# Substitutions in an antibody Fv modelled against a Paracoccus AsnC family regulator

The starting design was an antibody Fv placed against a helix, the loop before it and a strand of an AsnC family transcriptional regulator from Paracoccus.

Target sequence: MRAVFVQFRCEPGRTYQVAEAIYDREVVSELYSTSGDFDLIAKVYIPEDQDVGRFLSDRLFDIPHISRTLTTMTFRAF

Starting Fv: VH: EVQLQQSGAELVRPGALVKLSCKASGFTSKLLPDHWVKQRPEQGLELIGWILPLVGLIIYDPKFQDKASITADTSSNTAYLQLSSLTSEDTAVYYCARGRSLTPDYWGQGTTLTVSS VL: DIKMTQSPSSMSASLGESVTITCKASRDIDNYVSWYQQKPWKSPKTLIYYADKLADGVPSRFSGSGSGQDYSLTISSLESDDTATYYCLQNYDDLTTFGSGTKLELK

This is the structural model for those sequences.
């Protein structure tokens, strides 16, 4: 399992609905509200034998009212 | 069984500060916003705001943004409402409530706050 | 802010009658509306969620309807226990808002 961080920008006034949907997908280990250019950040564990982009697209990115995402990959070099 | 237990009635003077509490027990879901709702005598329900402690998301009605501070302690399952610079307009019953989808469903018993000189 | 215009503000009705309470939202809220009953000195109780879904333990003589901006709560076969104030709430937006309430009294 590898950790990936996904930031979500939500349509105005729809942050709770996006957060509820993300949580209900049962693929995130942690979910936080954030300040700045994004509204939420999620920590997602992804099996190492799976493509990250496809995993996220299949499980998270079809949620309505997401206007933008930023995915941060992690590496085991540390 | 689910329960929201609110702190006891408060009698305070104008200009004071008060902190009300709402302790939850028996809830299994972690994605439940804690709402705070004001009801003045013989008046309607007004949202003050809500907090979703799991993610740290807080929303205030603009009317209360300079009056109220909502916090939570996840280790004790307790939400708090702090009201500052109290006036007679703050005399009301204050409810806490929880529910999915921003639908307050489980309600506390209410806390009566009286602000008098 | 999404405003919820609730009407009437008060009404009287007789046992066994049906009454309808309305809420109009200032924008389309896609059925994100709930209805509450509050008896004197008591906490509110959920009657209806998502416009027309009956909450657990609520008698089927309570029903919700509507779409878009226009929503209604209907109470059929009124009983004396239905004396209360009724509120709508929109939960479409993060900033949820209540209607002003409808006080129902039995004659």

Numbering runs sequentially along each chain and follows no antibody scheme. All structures and binding effects reported here were computed, and none was measured.

On the target helix, Tyr16 was surrounded by heavy-chain Pro33, Trp50, Leu52 and Leu102. Heavy-chain Leu31 and Leu54 lay against target Tyr23, while heavy-chain Arg100 and Ser101 engaged target Glu20. Heavy-chain Val55 and Leu57 met the target strand around Ser33, and light-chain Tyr92 and Asp94 held the stretch from target Gly13 to Gln17. Each step was built on and compared with the template, meaning the best design up to that point.

## Step 1. Light-chain Y92L + D94G

Light-chain Y92L + D94G underperformed the template in silico by a wide margin. In CDR-L3, Tyr92 had packed against target Arg14 and hydrogen-bonded to Arg14 and Gln17. Asp94 had paired backbones with target Gly13 and hydrogen-bonded to the backbone of Thr15 and Tyr16. The variant could not be placed reliably on the target. Loss of both polar side chains may explain this, but their effects could not be separated.

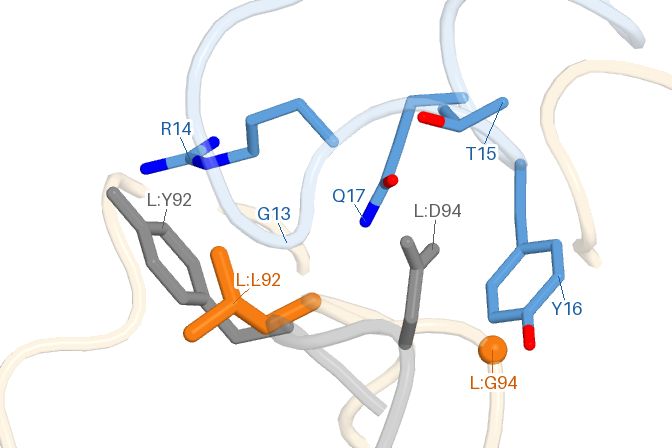
Light-chain Y92L + D94G beside target Gly13 to Gln17, with old side chains gray, new ones orange and target residues blue. Dashes in these pictures mark polar contacts in a single prediction; the text counts only contacts that most of the models share.

## Step 2. Heavy-chain P33R

Heavy-chain P33R greatly underperformed in silico. Pro33 of CDR-H1 had rested against target Tyr16, and with arginine there no dependable binding mode emerged. A long, charged side chain probably fitted poorly among the nonpolar groups around that ring.

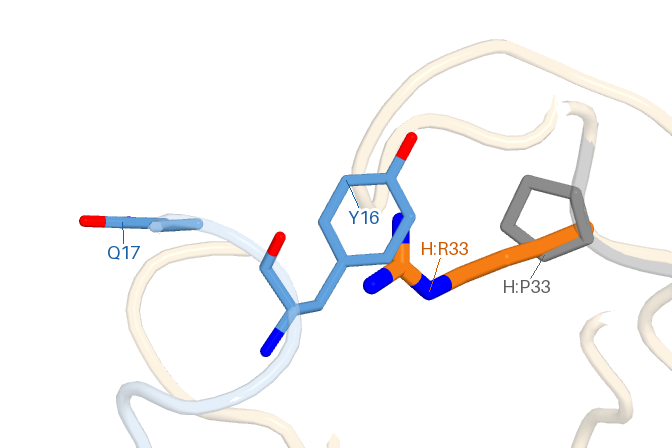
Heavy-chain P33R, overlaid on the template's pose, with target Tyr16 and Gln17.

## Step 3. Heavy-chain L52I

With heavy-chain L52I, the design underperformed in silico. Both leucine and isoleucine packed against target Tyr16 from CDR-H2. The variant also gained a contact between heavy-chain Lys30 and target Tyr23, and hydrogen bonds from the heavy-chain Val55 and Gly56 backbone to target Ser33. These gains left the decline unexplained, although branching nearer the backbone may have suited the site less well.

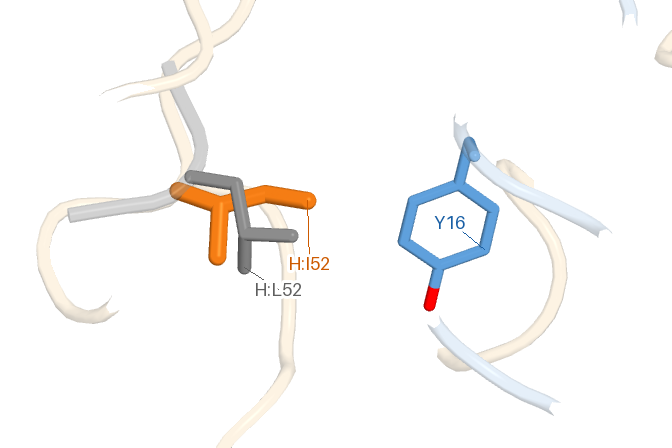
Heavy-chain L52I next to target Tyr16.

## Step 4. Light-chain D93I

Light-chain D93I outperformed the template in silico. Asp93 of CDR-L3 had only grazed target Pro12 and Gly13, whereas isoleucine packed against Gly13. Glycine leaves its backbone exposed, and a nonpolar side chain plausibly covered that surface better than a carboxylate. The substitution was carried forward.

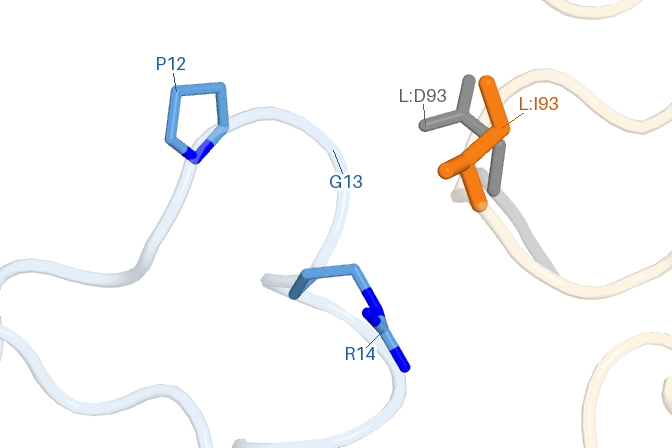
Light-chain D93I beside target Pro12, Gly13 and Arg14.

## Step 5. Heavy-chain K30P + G56N

The heavy-chain pair K30P + G56N underperformed markedly in silico. Lys30 in CDR-H1 and Gly56 in CDR-H2 had made only marginal contact with target Tyr23 and Ser33, respectively. Pro30 now packed against Tyr23, and the Asn56 backbone hydrogen-bonded to Ser33, so the contacts did not account for the result. Introducing proline or removing glycine restricts a backbone, and either might have strained its loop.

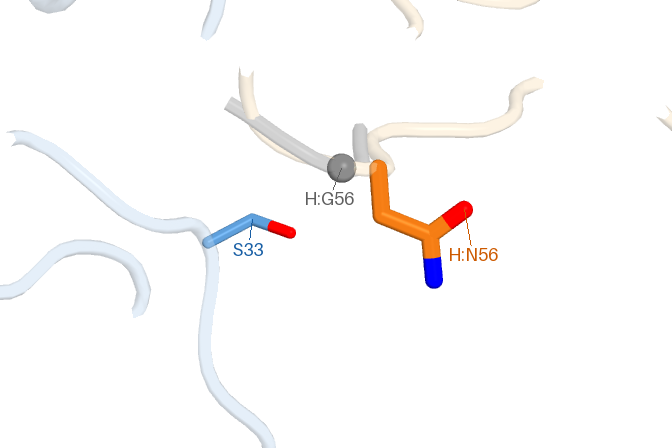
Heavy-chain G56N near target Ser33.

## Step 6. Heavy-chain L31F + light-chain D52N

Heavy-chain L31F + light-chain D52N outperformed the template in silico by a wide margin. Leu31 of CDR-H1 had touched target Glu20 and Tyr23. Phenylalanine kept those contacts and reached Tyr16 and Ala19 as well, its broad ring spanning successive helical turns. Light-chain position 52, in CDR-L2, had no persistent target contact before or after. The wider packing was the likelier cause, though neither substitution was tested alone. Both entered the template.

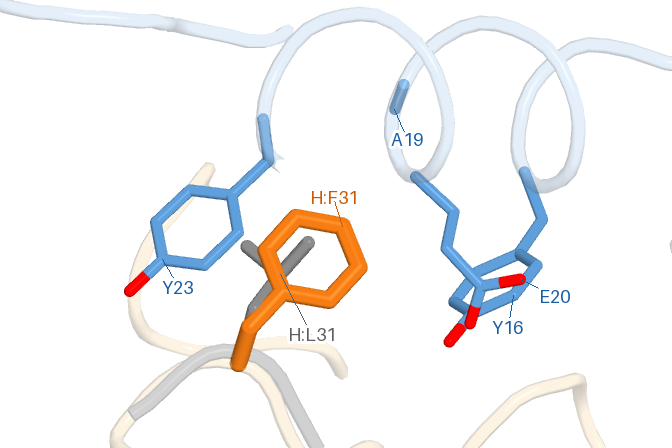
Heavy-chain L31F against target Tyr16, Ala19, Glu20 and Tyr23.

## Step 7. Heavy-chain V55I + light-chain V33L

Heavy-chain V55I + light-chain V33L performed on a par with the template in silico. Like valine, Ile55 in CDR-H2 packed against target Leu31 and Tyr32 and paired backbones with Ser33, although it no longer packed against Ser33. Light-chain position 33 made no lasting target contact with either residue. The similar side chains appeared to be tolerated, and the template was left unchanged.

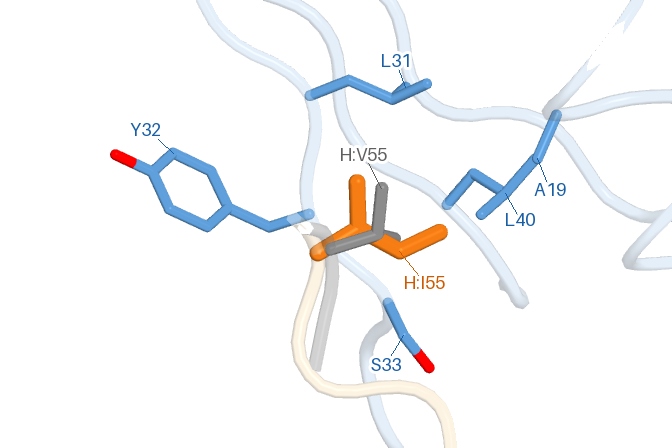
Heavy-chain V55I with target Ala19, Leu31, Tyr32, Ser33 and Leu40.

## Step 8. Heavy-chain G56P + light-chain Y32T

Combining heavy-chain G56P + light-chain Y32T gave a design that underperformed in silico. Pro56 made a backbone hydrogen bond to target Ser33, which glycine had scarcely reached, but heavy-chain Val55 lost its backbone pairing with that residue. In CDR-L1, threonine gave up the faint contact of Tyr32 with target Gln17. Proline may have distorted the CDR-H2 turn, although the light-chain substitution could also have contributed.

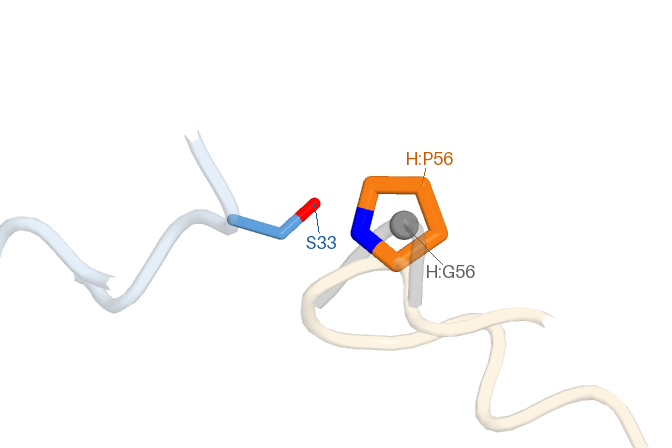
Heavy-chain G56P beside target Ser33.

## Step 9. Heavy-chain W50M + L54I

Heavy-chain W50M + L54I underperformed severely in silico. In CDR-H2, Trp50 had packed against target Tyr16 and Leu54 against target Tyr23, and the variant had no well-defined placement. Both replacements were hydrophobic, which suggested that shape mattered at one or both positions: methionine lacks the flat indole face, and isoleucine branches earlier than leucine.

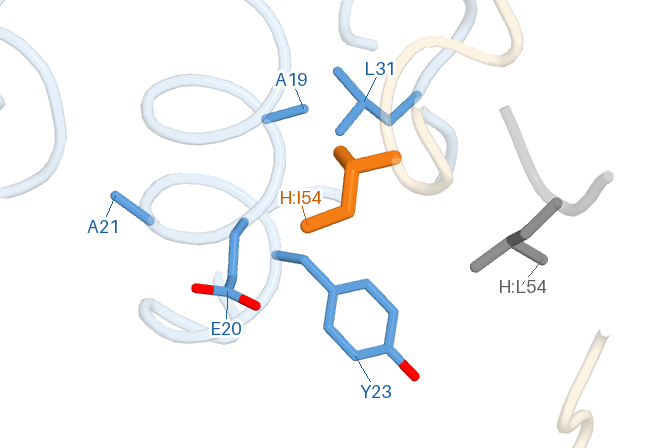
Heavy-chain L54I, overlaid on the template's pose, with target Ala19, Glu20, Ala21, Tyr23 and Leu31.

## Step 10. Heavy-chain L57T + light-chain D94Y

The variant carrying heavy-chain L57T + light-chain D94Y greatly underperformed in silico. Leu57 of CDR-H2 had lain against target Thr15 and Ser33, while Asp94 had bonded to the backbone at the start of the target helix. No reliable complex was predicted. Threonine offers less nonpolar surface and tyrosine has no carboxylate, so either could have been responsible.

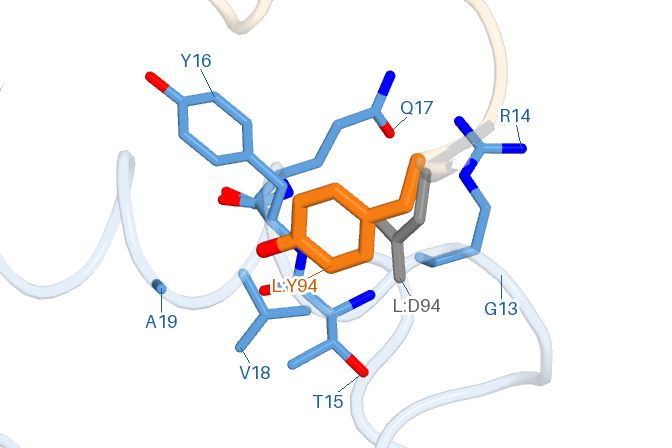
Light-chain D94Y, overlaid on the template's pose, with target Gly13 to Ala19.

## Step 11. Heavy-chain L102I + light-chain Y92F

Heavy-chain L102I + light-chain Y92F underperformed the template in silico. Ile102 in CDR-H3 still packed against target Tyr16. Phe92 retained packing on target Arg14 and made backbone hydrogen bonds to Arg14 and Gln17, but lacked the hydroxyl that had bonded to Arg14. Heavy-chain Val55 also stopped packing against target Ser33. The missing hydroxyl, the altered branching or both may have been costly.

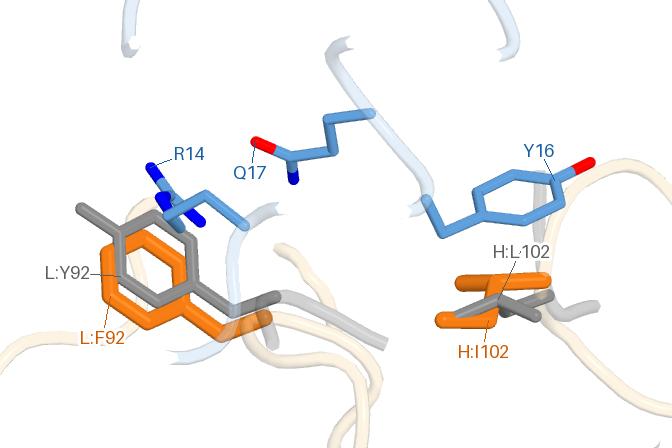
Light-chain Y92F and heavy-chain L102I with target Arg14, Tyr16 and Gln17.

## Step 12. Heavy-chain L102N + light-chain D94G

Heavy-chain L102N + light-chain D94G underperformed by a large margin in silico. Asparagine put a polar amide where leucine had packed against target Tyr16, and glycine removed the side chain that had bonded to the target Thr15 and Tyr16 backbone. The binding mode became uncertain, as in step 1, which also contained D94G alongside another substitution.

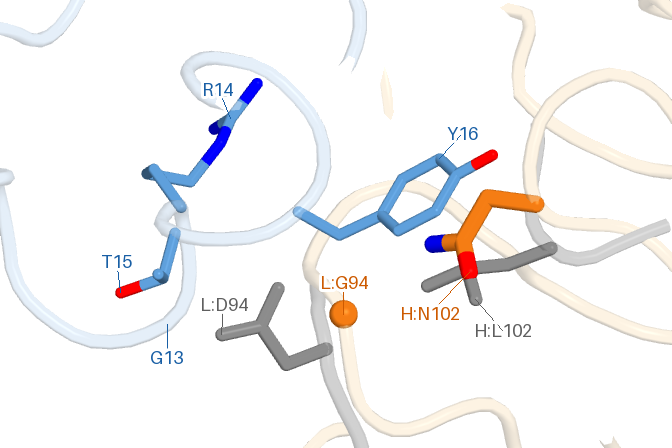
Light-chain D94G and heavy-chain L102N, overlaid on the template's pose, with target Gly13 to Tyr16.

## Step 13. Heavy-chain L102F + light-chain Y32R

With heavy-chain L102F + light-chain Y32R, the design underperformed sharply in silico. Phe102 packed against target Tyr16 as leucine had, and Arg32, like tyrosine, only brushed target Gln17. Heavy-chain Val55 lost its packing on target Ser33. These modest differences did not explain so large a decline, though crowding by the ring or the added positive charge might have contributed.

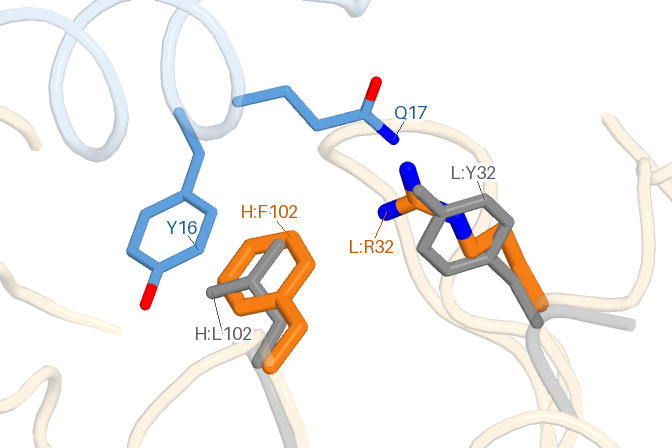
Heavy-chain L102F and light-chain Y32R with target Tyr16 and Gln17.

## Step 14. Light-chain D94Y

On its own, light-chain D94Y greatly underperformed in silico. The contacts of Asp94 with target Gly13, Thr15 and Tyr16 gave way to an unresolved binding mode. This substitution was therefore sufficient for an outcome like that of step 10, leaving the effect of heavy-chain L57T unknown. The first turn of a helix exposes backbone NH groups that a carboxylate can cap, and losing such a cap would fit both the tyrosine and the glycine variants.

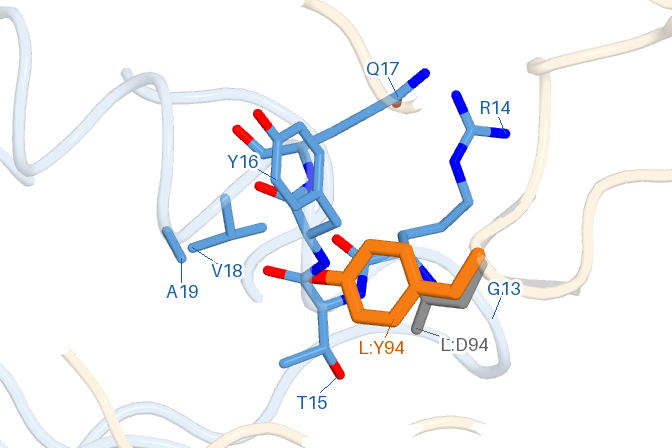
Light-chain D94Y, overlaid on the template's pose, beside target Gly13 to Ala19.

## Step 15. Light-chain Y92D

Light-chain Y92D underperformed markedly in silico. Aspartate formed a salt bridge with target Arg14 and made backbone hydrogen bonds to Arg14 and Gln17, but tyrosine's packing against Arg14 disappeared. Heavy-chain Arg100 also ceased to pack against target Glu20. A charge pair, which must compete with water, apparently could not replace a ring that both covered and hydrogen-bonded to the arginine.

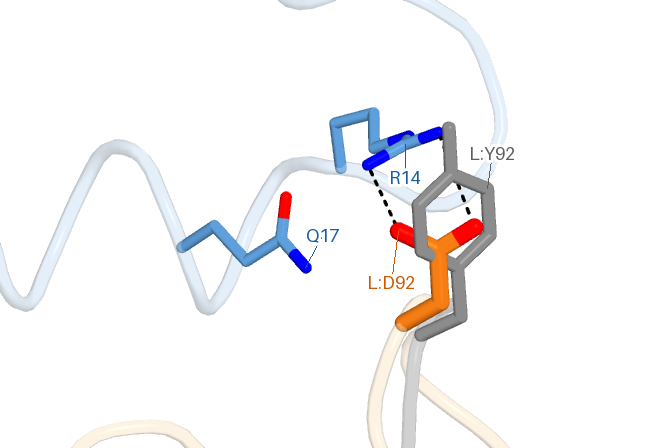
Light-chain Y92D with target Arg14 and Gln17.

## Step 16. Heavy-chain R100G

Heavy-chain R100G underperformed severely in silico. From CDR-H3, Arg100 had packed against target Glu20 and formed salt bridges with Glu20 and Asp24. The glycine variant could not be positioned with confidence, probably because it left this acidic patch without its positive partner and loosened the loop.

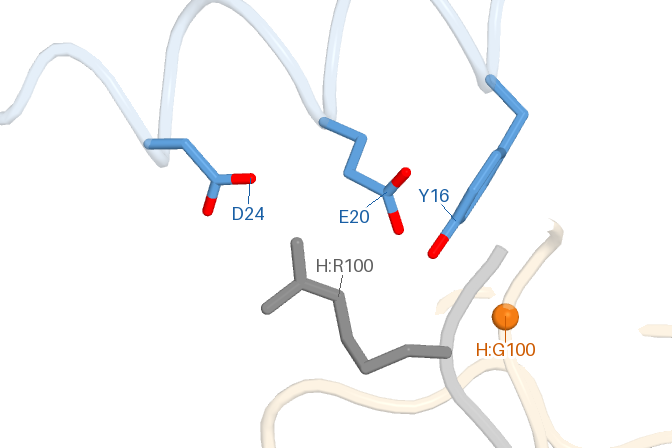
Heavy-chain R100G, overlaid on the template's pose, with target Tyr16, Glu20 and Asp24.

## Step 17. Heavy-chain L102G

Heavy-chain L102G underperformed the template in silico by a wide margin. Leucine had packed against target Tyr16, whereas glycine kept no stable target contact. Heavy-chain Leu57 and light-chain Asp94 now packed against Tyr16, and the light-chain Asn91 backbone bonded to target Gln17. However, heavy-chain Arg100 lost its packing and salt bridge with target Glu20, and heavy-chain Val55 its packing on target Ser33. Leu102 thus seemed both to fill space beside Tyr16 and to keep neighbouring contacts aligned.

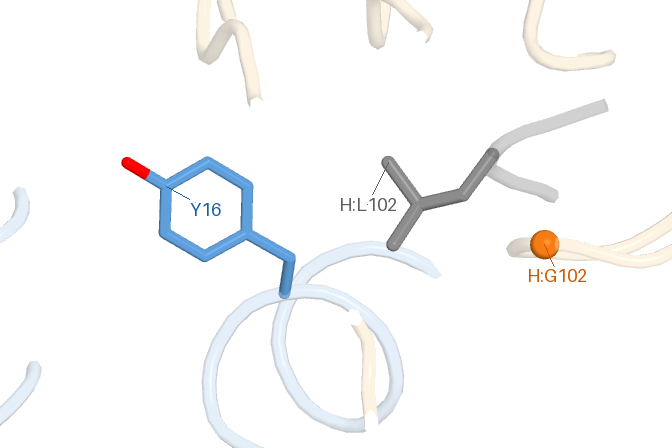
Heavy-chain L102G beside target Tyr16.

## The final design

The best design was the step 6 template, which carried heavy-chain L31F and light-chain D52N + D93I. It greatly outperformed the starting design in silico, and its interface was predicted with confidence.

Final Fv: VH: EVQLQQSGAELVRPGALVKLSCKASGFTSKFLPDHWVKQRPEQGLELIGWILPLVGLIIYDPKFQDKASITADTSSNTAYLQLSSLTSEDTAVYYCARGRSLTPDYWGQGTTLTVSS VL: DIKMTQSPSSMSASLGESVTITCKASRDIDNYVSWYQQKPWKSPKTLIYYANKLADGVPSRFSGSGSGQDYSLTISSLESDDTATYYCLQNYIDLTTFGSGTKLELK

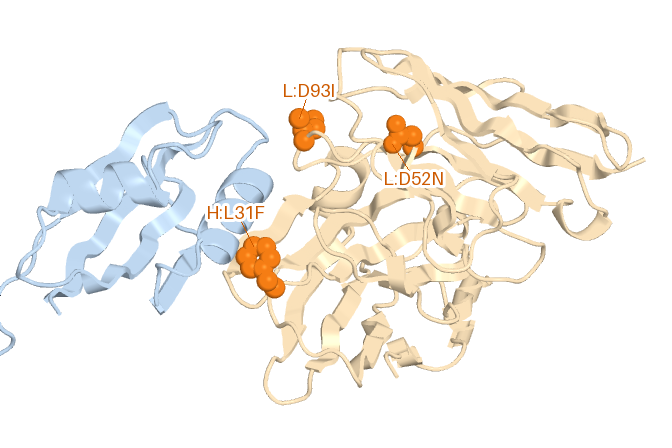
The whole final complex, with the target pale blue, the binder pale orange and side chains that differ from the start as orange spheres.

## What the predictions favored against this target

The predictions favored a closely fitted nonpolar surround for target Tyr16, supplied by heavy-chain Phe31, Pro33, Trp50, Leu52 and Leu102. Phe31 extended this cover along the helix to Tyr23, where heavy-chain Leu54 also packed. At the target strand, valine or isoleucine at heavy-chain 55 maintained backbone pairing with Ser33.

The preferred polar partners were arginine at heavy-chain 100 for target Glu20 and Asp24, aspartate at light-chain 94 for the start of the helix, and tyrosine at light-chain 92 for target Arg14. Beside target Gly13, isoleucine at light-chain 93 was favored over aspartate. Light-chain Arg27 remained close to the like charge of target Arg14, and no substitution there was tested.

The predictions argued against removing those polar partners, and against placing charge, opening a gap or changing leucine's branching beside target Tyr16. Replacing heavy-chain Gly56 also warranted caution, although it was tested only in pairs. An extra hydrogen bond or salt bridge did not by itself signal stronger predicted binding.